The target is a transcriptional antiterminator from Thermoanaerobacter.

Target sequence: MYRVIKVLNNNVCMAKDDKNVECIVVGKGIGFGKRPGDIIEEDKLEKIFYVQEDVNKIKFSELMEKIRGDVIGIAEEIIAMAERIKSKKLNEHIHIALADHIAFAIERINMGIEIKTLLI

Starting binder: PNLFFNLVAYVFYLLTNDEGAEEAAESGDEEAFEELAAKDEDDKELYEGIREKIERLFRRIRRQ

A model of the two together, with the target as the first chain:
């Protein structure tokens, strides 16, 4: 049984398991209509990720504070898809690096749009 | 244009460690990158999935 801590997007949540261990759950529609405290519908569960290393737990917590949940959610969807397609686990640091890079790229795109608008 | 493609290509590079993908992303040569990804059915599926998900994110952000 998994209890929602935070909905990142319609397909990704941060949750706690029965042992109160934080994890990320991925599945089509798994976060839709959910709020903190709600129970995850396990028939929608496609992938679970647990942060193993203590240093990465701290980094991921910091990521959650500075980056939009929907950005982190997309990063987790991409990682889950890649692991399924390649049939292998990716290095744990990718969960930090990918979200960080996507967020940075979005910021650059937003700045580019603003500059173009001002010049026109 | 190039910024969206550059992000998609770099995400693909991060997941595959393919140095050719990194070079294509830096040069902005989308056709060369798509040919690179198309060499393997798994890589093609990965590229298309990455593109779709990032597009979905961008549409959501633009609507907000």

Every structure and binding outcome here is a computed prediction, and none comes from an assay.

Our first candidate, the L7I, D43S, R56M variant, is predicted to bind no differently from its parent, the starting design. In the binder's first helix, Ile7 keeps the target's Ala105 but loses Ile102. In the fourth helix, Ser43 and Met56 give up salt bridges to the target's Lys86 and Glu77. We might infer that neither bridge is essential, and we keep the parent.

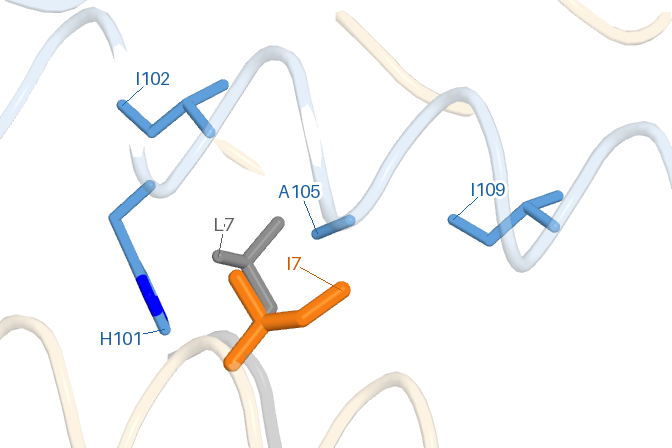
The L7I edit beside target His101, Ile102, Ala105 and Ile109, with the old side chain in gray, the new one in orange and the target's residues in blue. In every panel, a dashed line is a polar contact in that particular model; only those that persist from model to model count as bonds in the text.

For the L7M, L14M, I54L variant, the predicted affinity improves. Leu14 only grazed the target, whereas the longer Met14 lies against its Ile94, Ala97, Leu98 and His101. Leu54 settles against target Ile78 and Ile102, although Met7 lets go of Ile102. Fuller hydrophobic packing is a plausible reason, but we cannot credit any one edit. This candidate becomes the parent.

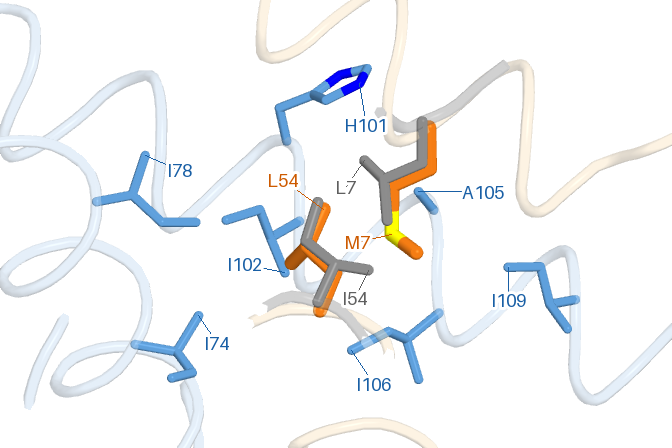
L7M and I54L among target Ile78, Ile102, Ala105 and their neighbors.

Now we make two edits, L3K and R56Y, and the computed outcome is no change. Lys3 still reaches the target's Ile109, though no longer Arg108. Tyr56 cannot pair with target Glu77, and the binder's Arg60 parts from target Asp70. Again salt bridges look expendable, and the parent stays.

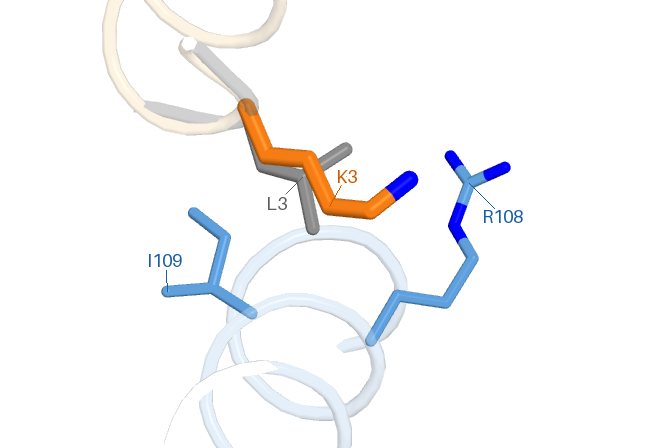
L3K next to target Arg108 and Ile109.

Should F4Y, L15F and Q64L be adopted, the target is expected to be held more weakly. Tyr4 brushes the target's Ile109 much as Phe4 did, and Leu64, at the binder's tip, loses a hydrogen bond to target Arg68. Phe15 spreads from target Ala82 onto Ile78, Ile79, Leu90, Ile94 and Leu98. So touching more residues does not guarantee a better prediction, and we leave these edits behind.

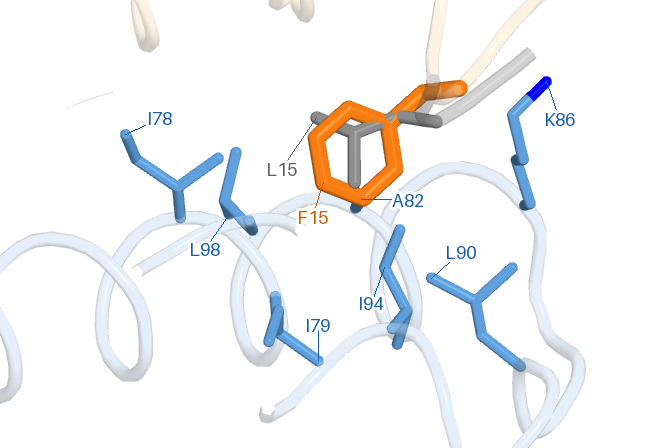
L15F among target Ile78, Ile79, Ala82, Leu90, Ile94 and Leu98.

Probably, on the model's evidence, Y10V with V11T leaves the binder holding the target just as tightly. Val10 rests on the target's His101 as the tyrosine did. Thr11, similar to valine in shape but carrying a hydroxyl, keeps target Leu98 and trades contact with Ile102 for a hydrogen bond to His101. The backbone of binder Met7 also bonds to that histidine. The parent is unchanged.

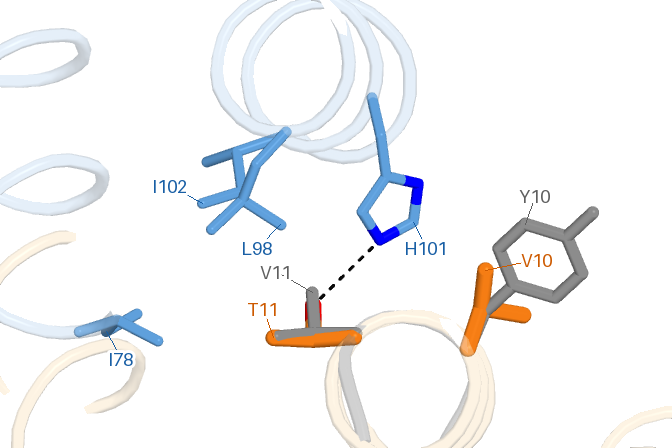
Y10V and V11T near target Leu98, His101 and Ile102.

Next, L57K with Q64R is expected to weaken the complex. Leu57, in the fourth helix, lay against the target's Asp70, Val71, Ile74 and Ile106, and lysine retains only Ile74. Arg64 loses the hydrogen bond to target Arg68. A charge may be a poor fit for Leu57's largely oily site, though either edit could contribute. We keep neither.

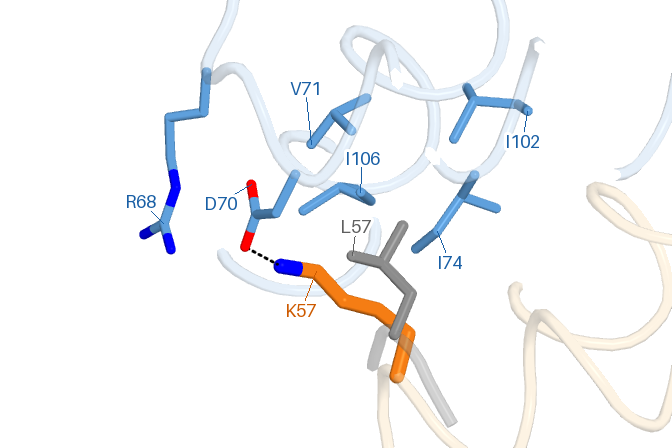
L57K beside target Asp70, Val71, Ile74 and Ile106.

The E45S, R60L variant is predicted to be no different from the parent in binding. Ser45 drops the salt bridge to the target's Arg84 and scarcely reaches Ile85, while Leu60 leans on target Asp70 without pairing with its charge. Such bridges compete with water, which may be why losing them costs so little. We stay with the parent.

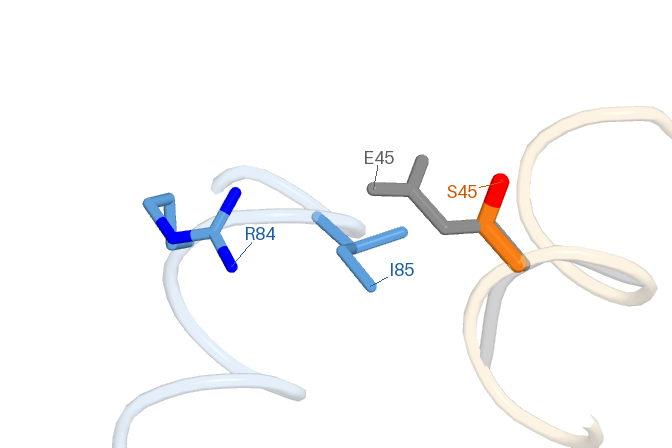
E45S next to target Arg84 and Ile85.

For the V11T, A37V variant, the modelled affinity improves. Thr11 and the Met7 backbone again form hydrogen bonds to the target's His101, while binder Met7 picks up target Ile106 and binder Leu15 picks up Ile94. Position 37, in the third helix, has no lasting target contact either way. The hydrogen bonds are a tempting explanation, but they brought no gain alongside Y10V, so the credit stays with the pair. This is our new parent.

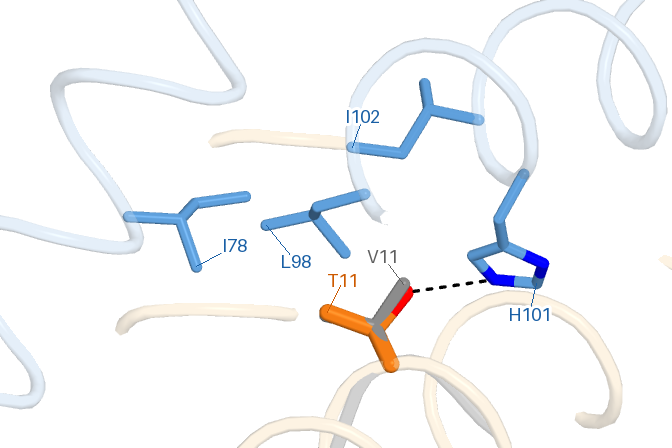
V11T among target Ile78, Leu98, His101 and Ile102.

We now edit the binder with M14Q and L54M, and the predicted outcome is a decline. Of the four target residues around Met14, glutamine keeps only His101, losing Ile94, Ala97 and Leu98. Met54 touches target Ile78 and Ile102 just as leucine did. That points toward the polar amide at 14, without isolating it, and neither edit goes forward.

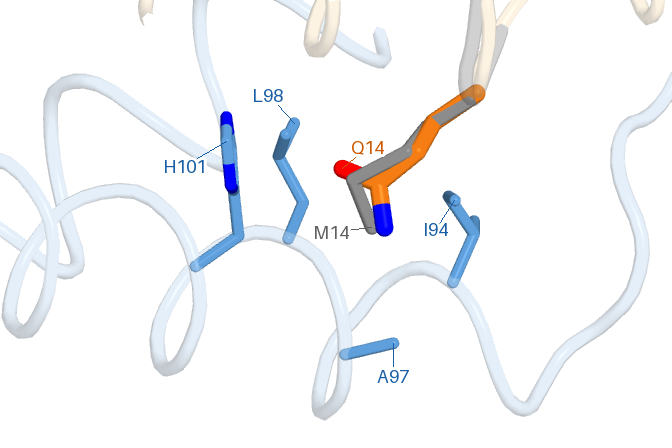
M14Q facing target Ile94, Ala97, Leu98 and His101.

Should L15P, E45H and L57K be adopted, the target is predicted to be held far more weakly. Pro15 loses the target's Ile94, and proline, with no backbone NH to donate, tends to disturb a helix. His45 loses the bridge to target Arg84. Lys57 gains one to target Asp70, but leaves Val71 and sits near the like charge of Arg68. The proline and the lysine are both reasonable suspects, and the parent stands.

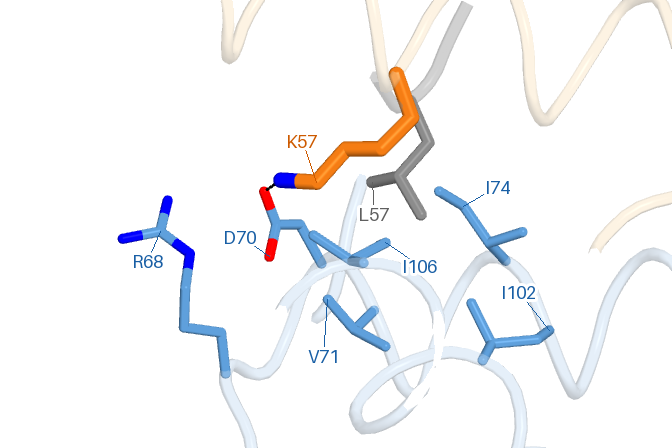
L57K near target Arg68, Asp70, Ile74 and Ile106.

In the model, L3Y, L15M and E45D probably leave binding just as tight. Tyr3 adds the target's Arg108 to its contact with Ile109, and the shorter Asp45 falls short of target Arg84. Met15 reaches the same six target residues that Phe15 did. That hydrophobic patch seems to accept a flexible chain, with no net gain in this combination, so we retain the parent.

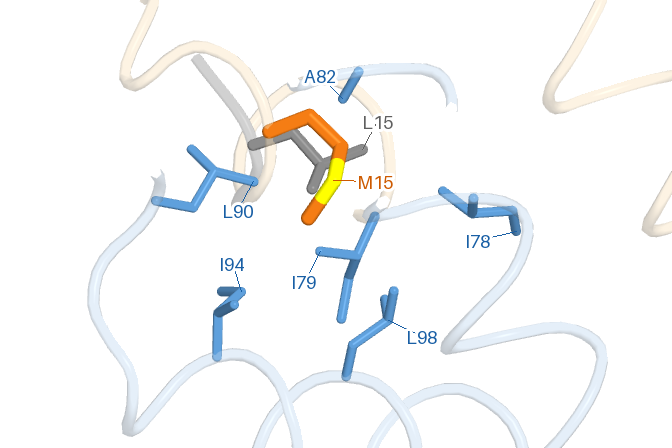
L15M among target Ile78, Ile79, Ala82, Leu90, Ile94 and Leu98.

Note that M14S with L46N is expected to weaken the complex greatly. Little Ser14 hardly reaches the target's Ile94 and Leu98, and loses Ala97 and His101. Asn46 still meets target Ala82 and Ile85, but offers a polar amide where leucine offered hydrocarbon. We can infer that hydrophobic cover suffers on both binding helices at once. The edits are dropped.

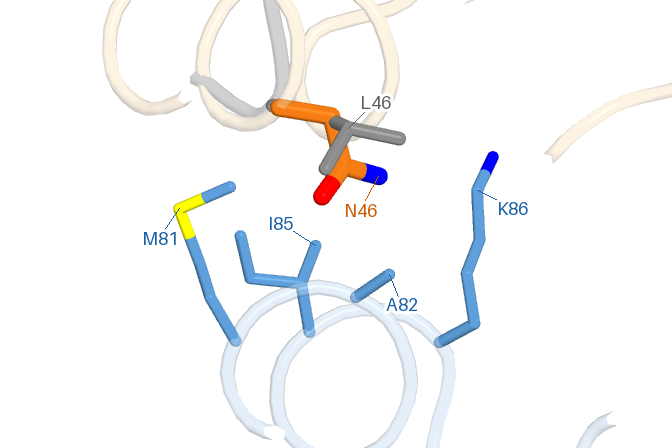
L46N beside target Met81, Ala82, Ile85 and Lys86.

The Y10Q, I61W variant is a weaker predicted binder than the parent. Gln10 all but leaves the target's His101. Trp61, late in the fourth helix, keeps target Ile106 and adds Arg68, while binder Met7 loses Ile106 and binder Leu15 loses Ile94. The bulky ring may shift how the binder sits, though we cannot separate it from the glutamine. The parent remains.

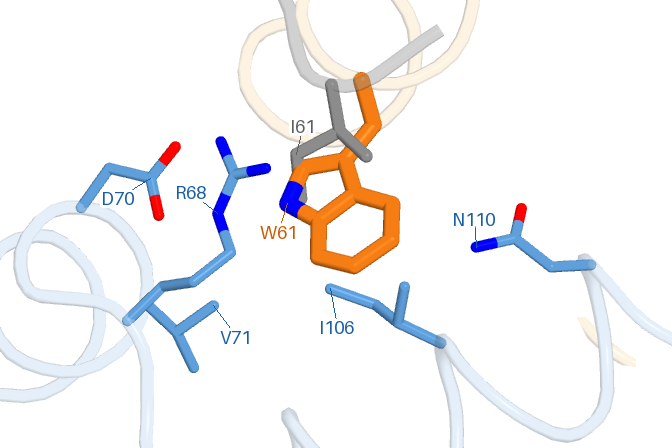
I61W near target Arg68 and Ile106.

For the N6Q, A24Y variant, the computed affinity improves. Neither position, in the first and second helices respectively, holds a steady contact with the target before or after, and binder Met7 even loses target Ile106. The contacts do not explain this result. We carry both edits forward in a new parent.

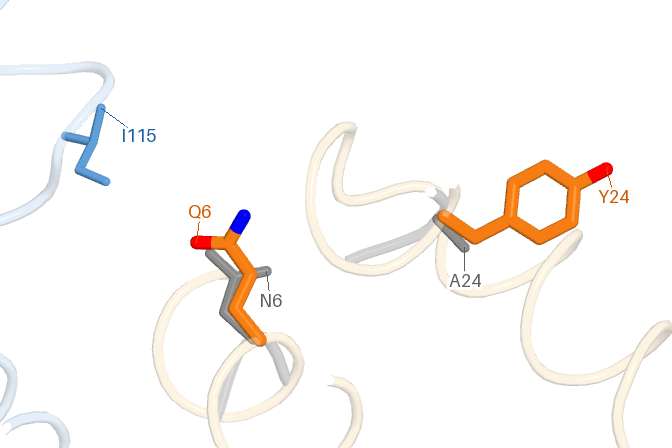
N6Q and A24Y, shown with target Ile115.

Two edits are made to this parent, Y10V and N17G, and the predicted outcome is no change. Tyr10 now only skims the target's His101, and valine rests against it more fully. Position 17, in a loop, stays clear of the target. An aromatic ring seems unnecessary at 10, but we keep the parent as it is.

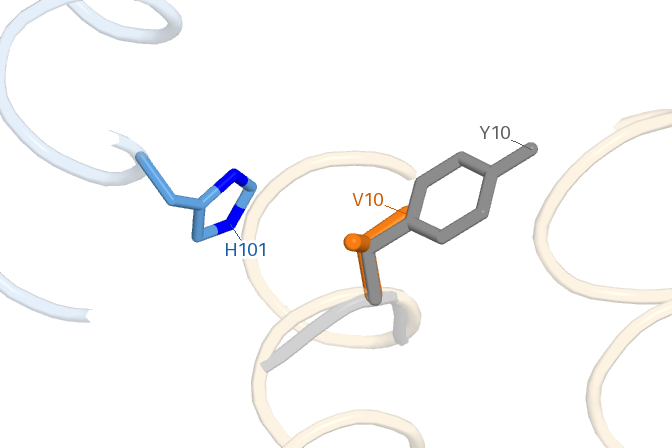
Y10V next to target His101.

Should N2S and D42N be adopted, the model has the target held equally tightly. Position 2 has no steady contact with either side chain. Asn42, in the fourth helix, touches the target's Ile85 as aspartate did, suggesting that this contact does not rely on charge. Neither edit is taken up.

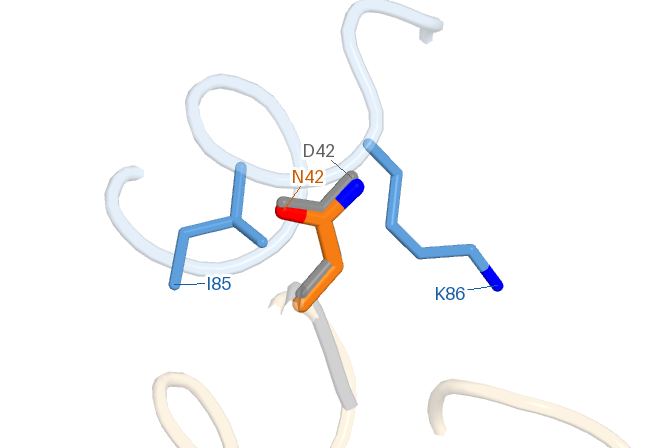
D42N beside target Ile85 and Lys86.

Probably, by prediction, F4W, M14E and L54M leave the binder gripping the target less tightly. Trp4 mostly slips off the target's Ile109, and Met54 again preserves leucine's contacts. Glu14 abandons target Ala97, Leu98 and His101, and only grazes Ile94. Every polar replacement for Met14 has come with a decline, consistent with a hydrophobic site, though always alongside other edits. We hold on to the parent.

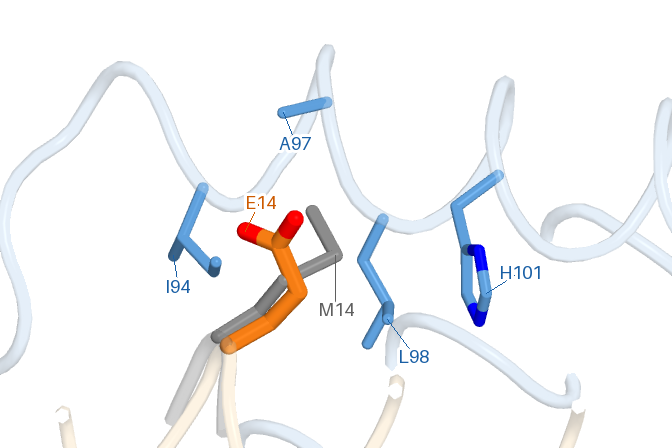
M14E facing target Ile94, Ala97, Leu98 and His101.

The pair L46M and K53G is expected to weaken the complex. Met46 keeps the target's Ala82 and Ile85 and adds Lys86. Lys53 had laid its long chain across target Ile74, Ile78 and Met81 while pairing with Glu77, and glycine gives up nearly all of that. Binder Arg56 takes over the bridge to Glu77, so lost packing, or glycine's poor helix propensity, is the likelier cause. The parent stays.

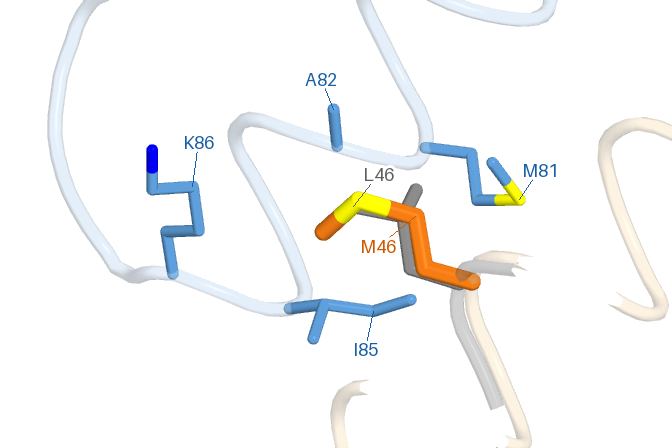
L46M among target Met81, Ala82, Ile85 and Lys86.

The M7L, F58M, R60S variant is predicted to bind no differently from the parent. Leu7 loses the backbone hydrogen bond to the target's His101 and the contact with Ile109, but nestles against His101, Ile102 and Ala105. Met58 moves from target Ile109 to Ile106, and Ser60 gives up the bridge to Asp70. One hydrophobic arrangement seems to substitute for another, and the edits are not kept.

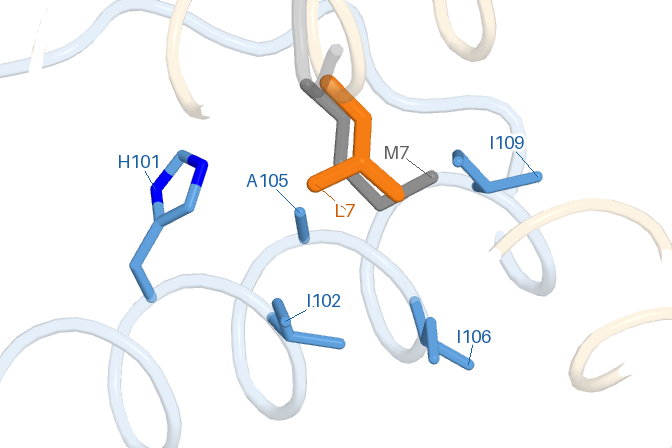
M7L among target His101, Ile102, Ala105, Ile106 and Ile109.

The best design overall is therefore the parent carrying N6Q, L7M, V11T, L14M, A24Y, A37V and I54L. It is predicted to bind far better than the start, with a confidently modelled interface.

Final binder: PNLFFQMVAYTFYMLTNDEGAEEYAESGDEEAFEELVAKDEDDKELYEGIREKLERLFRRIRRQ

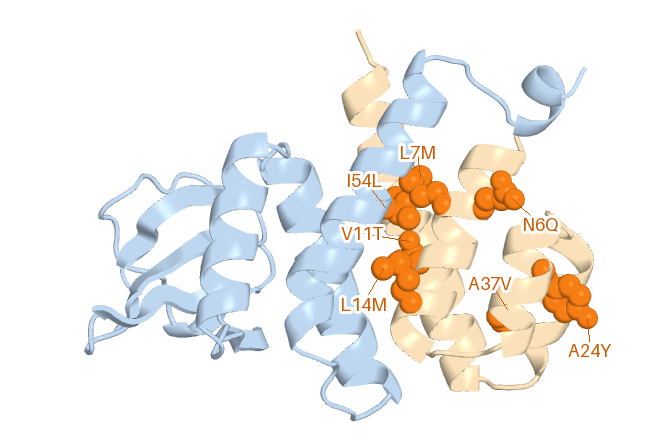
The whole final complex, with the target in pale blue, the binder in pale orange and the side chains that differ from the start as orange spheres.

So what does this target want? The predictions favor hydrophobic side chains from the binder's first and fourth helices, laid across the target's helical face. On the first helix, they favor methionine at 14 against target Ala97, Leu98 and His101, leucine or methionine at 15 by Ala82 and Ile94, and an aliphatic chain at 7 by Ala105. Threonine at 11 offers a hydrogen bond to target His101, though its separate worth is uncertain.

On the fourth helix, they favor leucine at 46 against target Ala82 and Ile85, at 54 against Ile78 and Ile102, and at 57 against Val71, Ile74 and Ile106. Isoleucine suits 61, also by Ile106, and lysine at 53 supplies both packing and a bridge to target Glu77. The salt bridges from binder positions 43, 45, 56 and 60 appear optional. Gln6, Tyr24 and Val37 arrive with predicted gains that no direct contact accounts for.

The predictions argue against polar or charged residues at 14, 46 and 57, and against proline at 15 or glycine at 53. They also suggest caution with larger rings at 4, 15 and 61, and with replacing Gln64. Because every candidate combines edits, each of these preferences is an inference.